# A nanobody against a viral tail protein

The target was a tail protein from a viral metagenome, possibly a single domain of it, and the binder was a nanobody. All the structures and binding outcomes here came from computation, and none was measured.

Target sequence: MADFRTIVNVAALAAFSDAGAEVVFGFEADSQLIINQSTIDVEISWDGQNVHKVLRPNEPDVATSWDHHKRTRVYVRRGAVPPGVANVEIIAATK

Starting design: QVQLVESGGGSVQAGGSLRLSCAASGSTFGISLMGWYRQAPGKQRELVAAIASVGLTAYADFVKGRFTISRDNAKNTVYLQMNSLKPEDTAVYYCKASRKDRYDPYDNIDYWGQGTQVTVSS

In silico complex, binder last:
């Protein structure tokens, strides 16, 4: 099982185009588990253009991909200005 | 409709252990994510641990290393093994289950249990 896990501080990430907003897994992932460990809404994009999911504070979400739509990355940004650090944990894996 | 029933709560001394269980029943097809939240008096409800049906797990920073989430797919049951308990862990623990919306695969439908009390005395 290929695995990827990181924590991203989105406090300075206002746009999906900001440096650090693009999280590259290094492989074609079958599944992702993303957890908003912050006190603000966090916005998720799979294409870097559209918001596909808004994660409320302390909200986890799981996503899966079809073979021909397997994901190699995810984009994250803040949905509001946080009082400090705004951590999001991103986990991606095959199978 | 999905019903979630928590059990295993109670009172223990600091340093002790408890194992919480959450059994899901009803229309459980398609549940992709289960997890535990807790809420202490005067505080906001916070995530403790989550487990996806595909086996991925994640933990809040404050509980890593002390708690372990697991799932028995045959029983549609999720567990939280809580070791090295501290008085700060005193809270009502809630089970949550989520499935993807049939018409919007980016959106979740959530179900909550009624909660189980955990009290850790010094």
């Amino acid at each position: 099982m290929a695995d990827f896990r990181t924590i991203v501080n989105v406090a300075a990430l206002a746009a999906f185009s900001d440096a650090g907003a693009e999280v590259v897994f290094g492989f074609e992932a079958d599944s992702q588990l993303i957890i908003n460990q912050s006190t603000i809404d966090v916005e998720i994009s799979w294409d870097g253009q559209n918001v596909h999911k808004v994660l409320r504070p302390n909200e986890p979400d799981v996503a899966t991909s079809w073979d021909h739509h397997k994901r190699t990355r995810v984009y994250v940004r803040r949905g509001a200005v946080p009082p400090g650090v705004a951590n999001v944990e991103i986990i991606a894996a095959t199978k | 409709q999905v019903q979630l029933v928590e059990s295993g709560g109670g009172s223990v001394q600091a340093g002790g252990s408890l194992r919480l269980s959450c059994a899901a029943s009803g229309s459980t097809f398609g549940i992709s994510l289960m997890g535990w939240y807790r809420q202490a008096p005067g505080k906001q409800r916070e995530l403790v641990a989550a487990i996806a049906s595909v086996g991925l797990t994640a933990y809040a920073d404050f509980v890593k290393g002390r708690f372990t989430i697991s799932r028995d797919n045959a029983k549609n049951t999720v567990y939280l093994q809580m070791n090295s308990l501290k008085p700060e862990d005193t809270a009502v623990y809630y089970c949550k289950a989520s499935r993807k919306d049939r018409y919007d695969p980016y959106d979740n439908i959530d179900y909550w249990g009624q909660g189980t009390q955990v009290t850790v005395s010094s």

Residues are numbered sequentially along each chain, without an antibody numbering scheme.

The starting design lay across several target strands. From the binder's CDR1, Leu33 rested on target Pro60, Asp61 and Val62. In CDR2, Ala50 met Pro60, Ala52 met Val62, Ala58 met Ile35, and Leu56 lay against target Ser31, Gln32, Leu33 and Ile91. The backbones of binder Thr57 and Tyr59 hydrogen-bonded to target Arg5 and Gln37, respectively. From the framework, Leu47 touched target Ile35, Asn58 and Pro60, while Lys64 paired with target Glu89.

In CDR3, Lys100 and Asn108 both engaged target Asp61, Tyr106 reached target Trp46, His52 and Lys53, and Asp110 sat near the like-charged target Glu59. Each mutant was compared with the template, meaning the best design up to that point.

## CDR3 at Asp61 and His52 of the target

Consider lysine 100 to leucine, which was predicted to worsen binding. The lysine had formed a salt bridge with target Asp61 and a hydrogen bond to the backbone of Val62. A leucine side chain can do neither. The binder shifted, bringing Leu100 against target Ser65 and Trp66, and binder Asn108 lost its bond to Asp61 as well. The charged contact may have helped hold the pose.

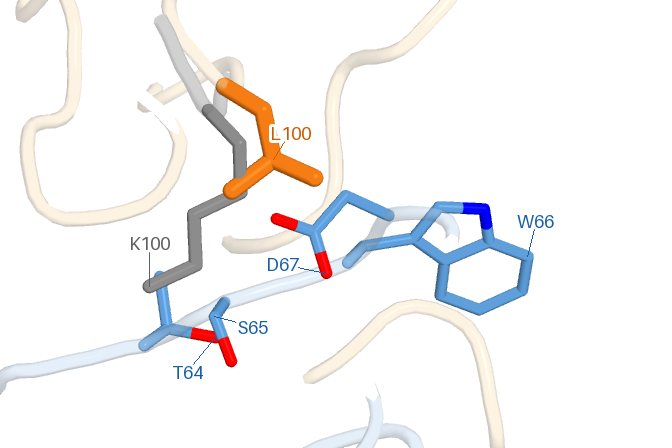
Lysine 100 to leucine near target Ser65 and Trp66, with the old binder laid onto the new pose, the old side chain gray, the new one orange and target residues blue. Only one of the repeated predictions is pictured each time, with dashes for its possible hydrogen bonds; the text counts only contacts that most of the models share.

Changing tyrosine 106 to glutamine would, by the prediction, have left binding about the same. Glutamine gave up the contact with target Trp46 but still lay against His52 and kept the backbone hydrogen bond to Lys53. Binder Tyr59 also lost its bond to target Gln37. The aromatic ring seemed to contribute little, and the template was kept.

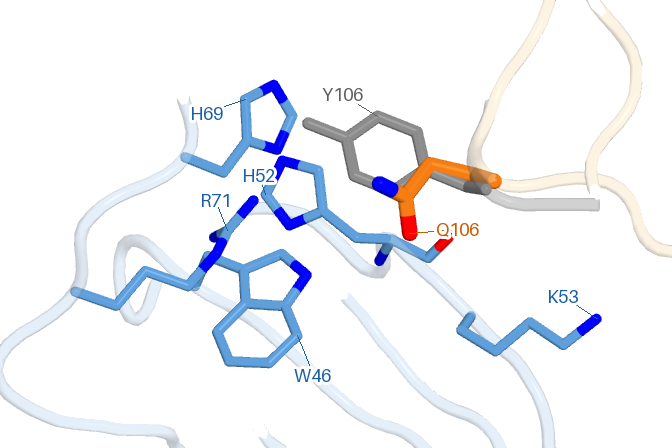
Tyrosine 106 to glutamine, with target Trp46, His52 and Lys53.

## CDR2 and CDR1 over the target's Pro60 and Val62

With alanine 50 to threonine applied, predicted binding was enhanced. Alanine had reached only target Pro60, whereas threonine touched target Leu33 too. Its slightly larger, branched side chain plausibly filled spare room on this hydrophobic surface. Binder Leu47 lost contact with Pro60, and binder Tyr106 with Trp46, but the mutant became the template.

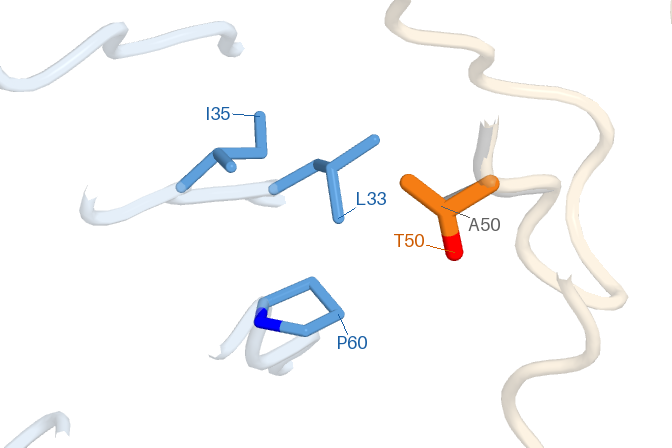
Alanine 50 to threonine, with target Leu33, Ile35 and Pro60.

Against that template, alanine 52 to valine together with alanine 58 to aspartate was predicted to make a far poorer binder. The alanines had sat against target Val62 and Ile35, respectively. The mutant could not be placed reliably, so there were no new contacts to interpret. Valine may have crowded its site, or aspartate may have put a charge against a nonpolar surface, but the two effects could not be separated.

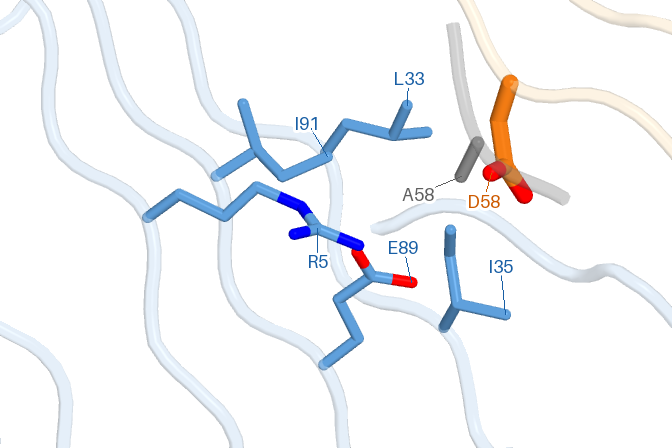
Alanine 58 to aspartate, with target Leu33, Ile35 and Ile91.

The binder bearing leucine 33 to isoleucine underperformed the template in the model. Isoleucine still touched target Pro60 and Val62 but no longer Asp61, and binder Tyr106 lost its backbone bond to target Lys53. These side chains are isomers that branch at different carbons, so the result pointed to shape rather than hydrophobicity.

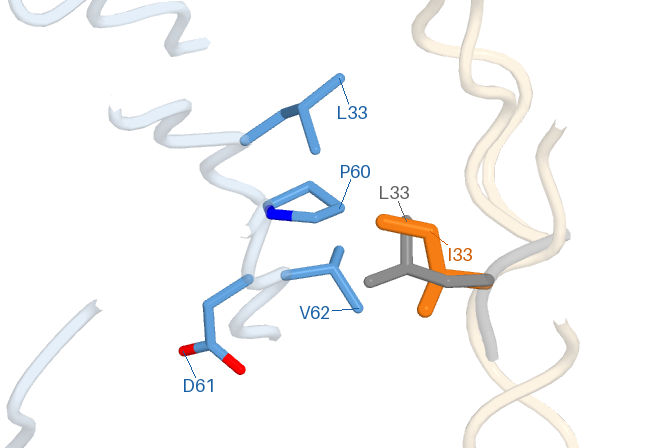
Binder leucine 33 to isoleucine, with target Pro60, Asp61 and Val62.

## Polar contacts with the target's Asp61 and Gln37

Modelling lysine 100 to leucine again, now on the Thr50 template, suggested much poorer binding. This time the binder stayed in place, and leucine merely grazed target Val62. The salt bridge to Asp61 and the bond to the Val62 backbone were gone with almost nothing in exchange, a likely cause of the drop.

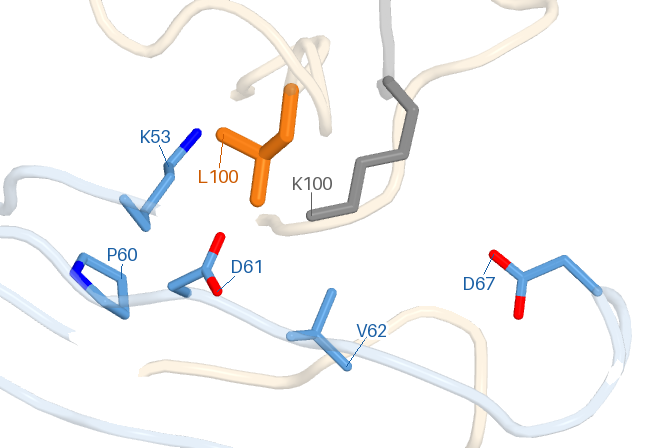
Lysine 100 to leucine, with target Pro60, Asp61 and Val62.

Next came tyrosine 59 to histidine, which left predicted binding essentially alone. The backbone hydrogen bond to target Gln37 disappeared, and histidine only brushed target Glu89. That bond had also been lost harmlessly in the Gln106 mutant, so it was probably dispensable. The replacement was not carried forward.

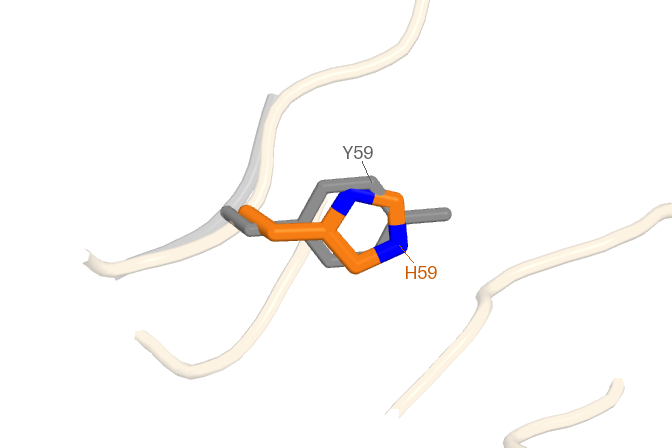
Tyrosine 59 to histidine, with no target residue near enough to be drawn.

Had lysine 100 to phenylalanine been adopted, binding would probably have been compromised, according to the model. The lysine's polar contacts vanished and the pose moved, setting the ring against target Lys53 and Ala63. Binder Lys96 took over the salt bridge to Asp61, while binder Arg102 and Pro105 found target Trp66 and Val51. However, binder Leu33 left Pro60, and framework Tyr37 and Leu47 lost contacts with target Asn58. Pairing Asp61 from another position apparently did not make up for the disturbance.

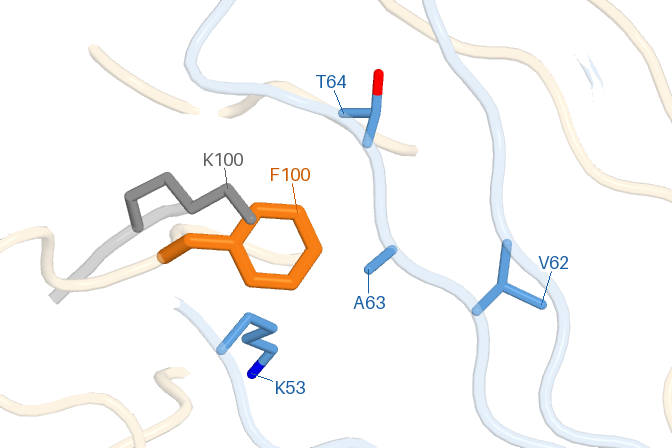
Lysine 100 to phenylalanine near target Lys53 and Ala63, with the old binder laid onto the new pose.

## The target's hydrophobic patch around Leu33, Ile35 and Ile91

With leucine 56 to valine in place, computed binding was greatly reduced. Valine, shorter by one carbon, kept target Leu33 and Ile91 but fell short of Ser31 and Gln32. Binder Thr50 also came away from target Pro60. Leucine's reach seemed necessary to seat this part of CDR2.

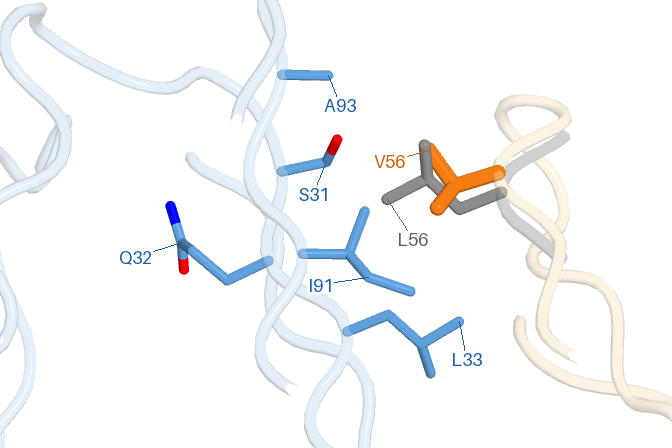
Leucine 56 to valine, with target Ser31, Gln32, Leu33 and Ile91.

Relative to the template, threonine 50 to alanine combined with aspartate 107 to lysine was predicted to give a poorer binder. Position 50 lost target Leu33 and kept Pro60, while binder Tyr106 regained Trp46. Position 107 hardly met target Lys53 with either charge. The decline was consistent with undoing the earlier threonine gain, although this pair did not isolate it.

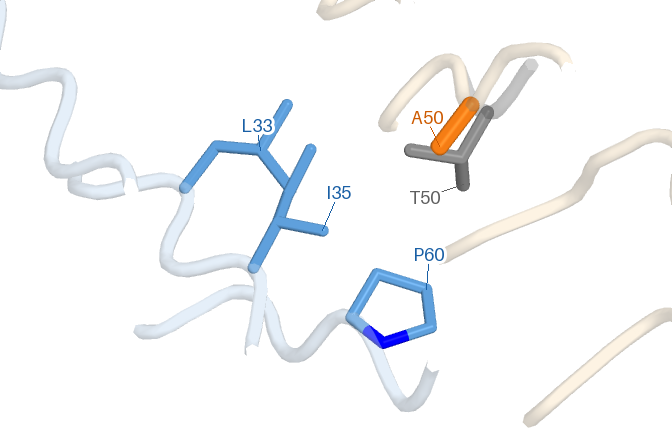
Threonine 50 to alanine, with target Leu33, Ile35 and Pro60.

The mutant carrying leucine 56 to phenylalanine fell far below the template in the prediction. The ring kept all of leucine's partners and added target Ala92 and Ala93, so the contacts alone did not explain the loss. A broad, rigid ring may have fitted awkwardly here. Touching more of the target is not the same as fitting it better.

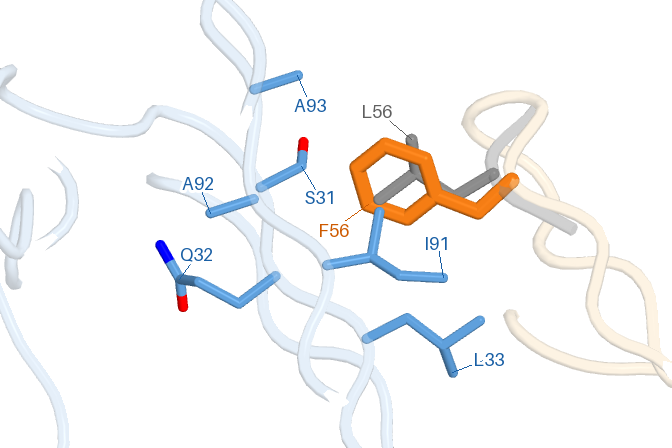
Leucine 56 to phenylalanine, with target Leu33, Ile91, Ala92 and Ala93.

Evaluating alanine 58 to isoleucine pointed to much weaker predicted binding. Alanine had touched only target Ile35. Isoleucine extended to target Leu33 and Ile91, and binder Leu47 gained contact with Ile35. The chemistry looked well matched, so crowding was the likelier cause. A tight space would also fit the earlier double mutant containing Asp58.

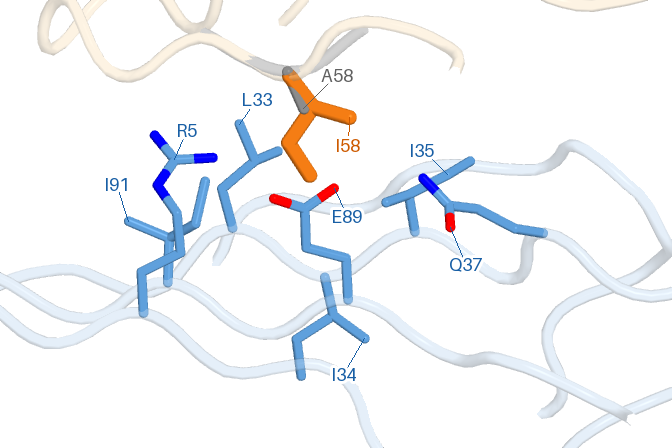
Alanine 58 to isoleucine, with target Leu33, Ile35 and Ile91.

## CDR3 and CDR1 around the target's Lys53 and Val62

Consider asparagine 108 to serine, which worsened binding in the model. Asparagine's amide had hydrogen-bonded to target Asp61. The shorter serine lost that bond and only skimmed target Lys53 and Glu59. Being polar was apparently not enough without the length to reach the carboxylate.

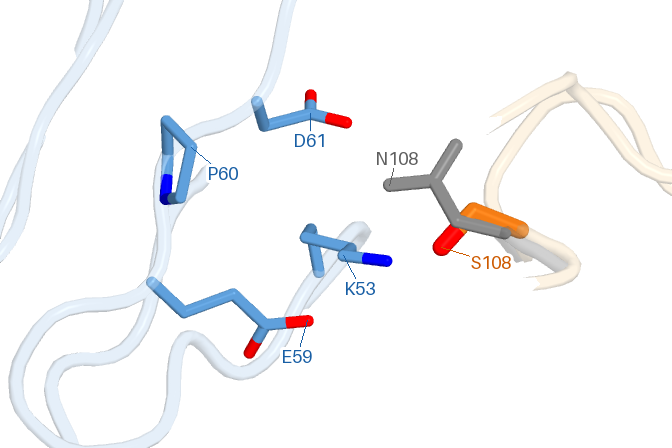
Asparagine 108 to serine, with target Lys53, Glu59 and Asp61.

If tyrosine 106 to arginine had been adopted, binding would be expected to stay much as it was. Arginine gave up the contact with target His52 but retained the backbone hydrogen bond to Lys53. A main-chain bond can survive very different side chains, which may explain the tolerance. The template kept its tyrosine.

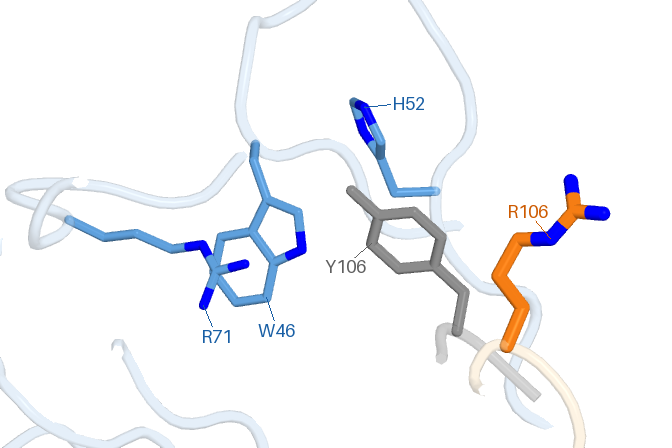
Tyrosine 106 to arginine, with target Trp46, His52 and Arg71.

With serine 32 to aspartate and aspartate 107 to lysine applied together, predicted binding was enhanced. Serine had been at the edge of contact with target Val62, and aspartate settled against it. Position 107 remained only marginally in touch with target Lys53. The visible change was thus in CDR1, but neither replacement was tried alone, and longer-range charge effects could have contributed. Both were carried into the new template.

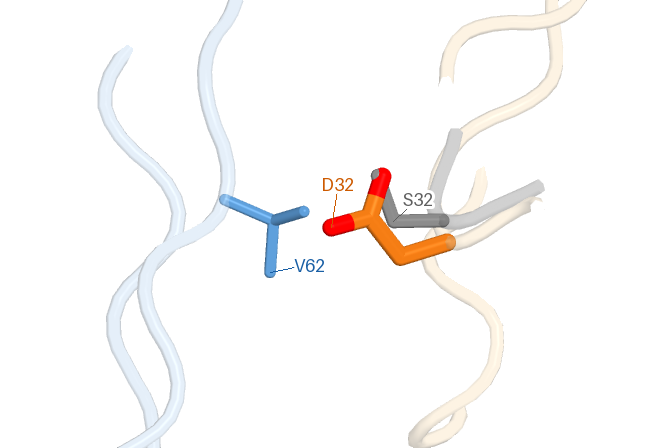
Serine 32 to aspartate, with target Val62.

Against this template, tyrosine 106 to asparagine was predicted to leave the binder about as good as before. Asparagine kept the contact with target His52 and the backbone bond to Lys53, and added a hydrogen bond to the His52 backbone. Binder Asn108 gained a bond to Lys53, while binder Tyr59 lost its bond to Gln37. Position 106 again appeared indifferent to its side chain, and tyrosine stayed.

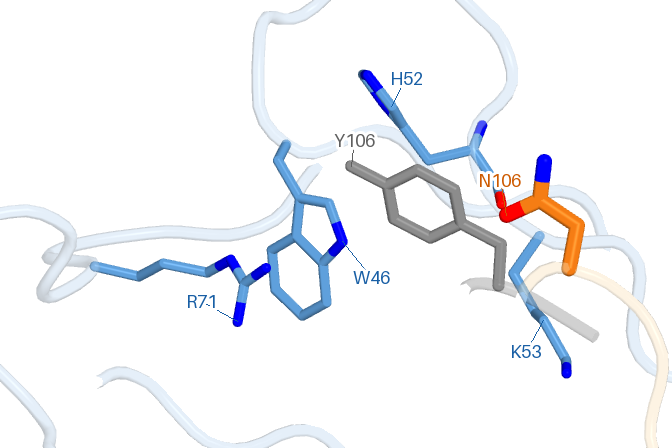
Tyrosine 106 to asparagine, with target Trp46, His52 and Lys53.

## CDR1 and CDR2 along the target's strands

The binder with leucine 33 to tyrosine did worse than the template in the computation. Like isoleucine, tyrosine retained target Pro60 and Val62 but lost Asp61. Binder Asn108 switched its hydrogen bond from Asp61 to Lys53, and binder Thr50 gained target Ile35. Both replacements at this position suggested that leucine's shape best suited the surface around Asp61.

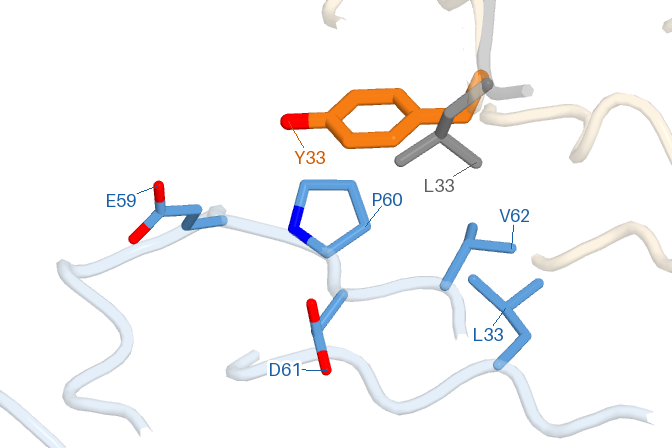
Binder leucine 33 to tyrosine, with target Pro60, Asp61 and Val62.

Modelling leucine 56 to glycine indicated far poorer binding. Without a side chain, the position kept only a faint contact with target Leu33. Binder Ala52 left target Val62, and binder Tyr37 and Tyr59 lost their bonds to target Asn58 and Gln37. A new bond from binder Asp32 to target Thr64 did not compensate. With smaller and larger residues both faring badly, this site appeared closely matched to leucine.

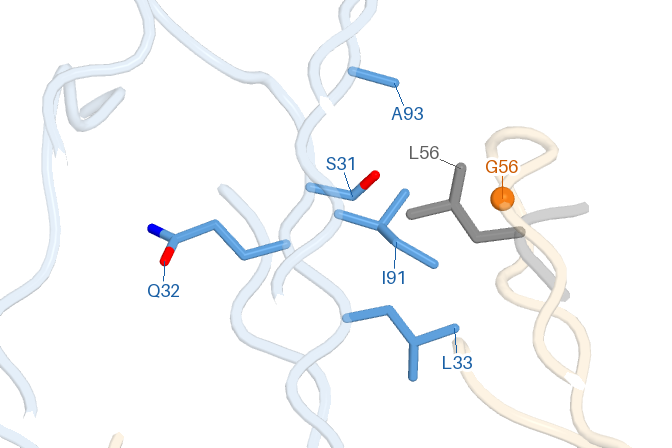
Leucine 56 to glycine, with target Ser31, Gln32, Leu33 and Ile91.

Then came threonine 57 to phenylalanine, which improved predicted binding. Both residues made the same backbone hydrogen bond to target Arg5, and the only gain was framework Tyr37 settling against target Asn58. The contacts did not clearly explain the improvement, though the ring may have subtly altered how CDR2 sat. This mutant became the template.

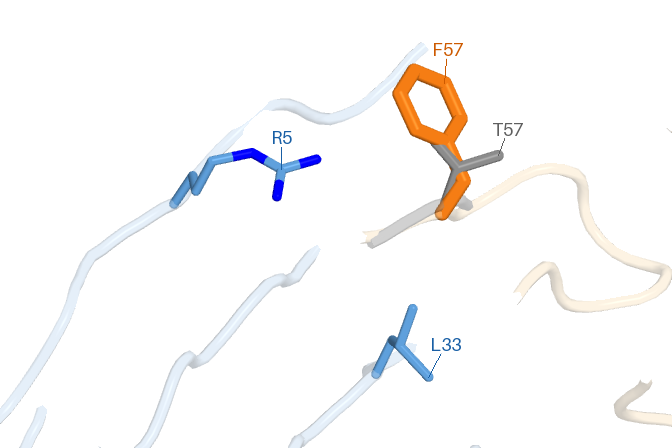
Threonine 57 to phenylalanine, with target Arg5 and Leu33.

## The interface as a whole

The best design overall carried serine 32 to aspartate, alanine 50 to threonine, threonine 57 to phenylalanine and aspartate 107 to lysine. It was predicted to bind far better than the starting design, with a confidently modelled interface.

Final design: QVQLVESGGGSVQAGGSLRLSCAASGSTFGIDLMGWYRQAPGKQRELVATIASVGLFAYADFVKGRFTISRDNAKNTVYLQMNSLKPEDTAVYYCKASRKDRYDPYKNIDYWGQGTQVTVSS

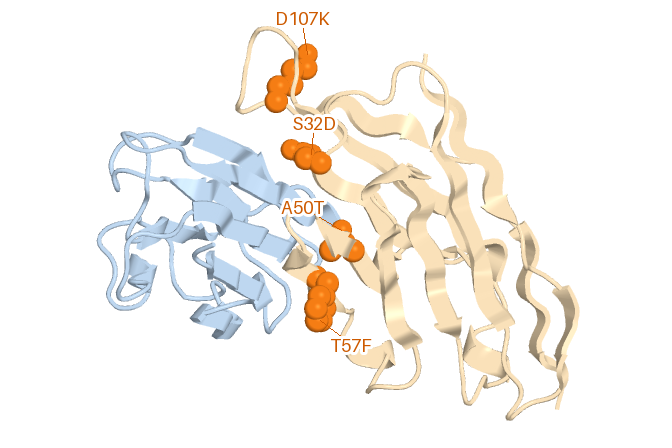
The whole final complex, with the target pale blue, the binder pale orange and the side chains that differ from the start as orange spheres.

The predictions favored a binder that met two neighbouring features of this target. One was the hydrophobic surface of target Leu33, Ile35, Pro60, Val62 and Ile91, where fit seemed to matter more than bulk. It called for leucine at binder positions 56 and 33, a small alanine at 58, and threonine over alanine at 50. The other was target Asp61, best served by the positive charge of binder Lys100 and the amide of binder Asn108.

Around this core, the predictions favored binder Phe57, and Asp32 with Lys107 as a pair, for less certain reasons. Binder position 106 accepted varied side chains while keeping its backbone bond to target Lys53, and position 59 tolerated histidine. The changes to avoid, by these predictions, were a hydrophobic residue at 100, a shorter one at 108, added bulk at 58, and reshaping, shrinking or enlarging the leucines at 33 and 56.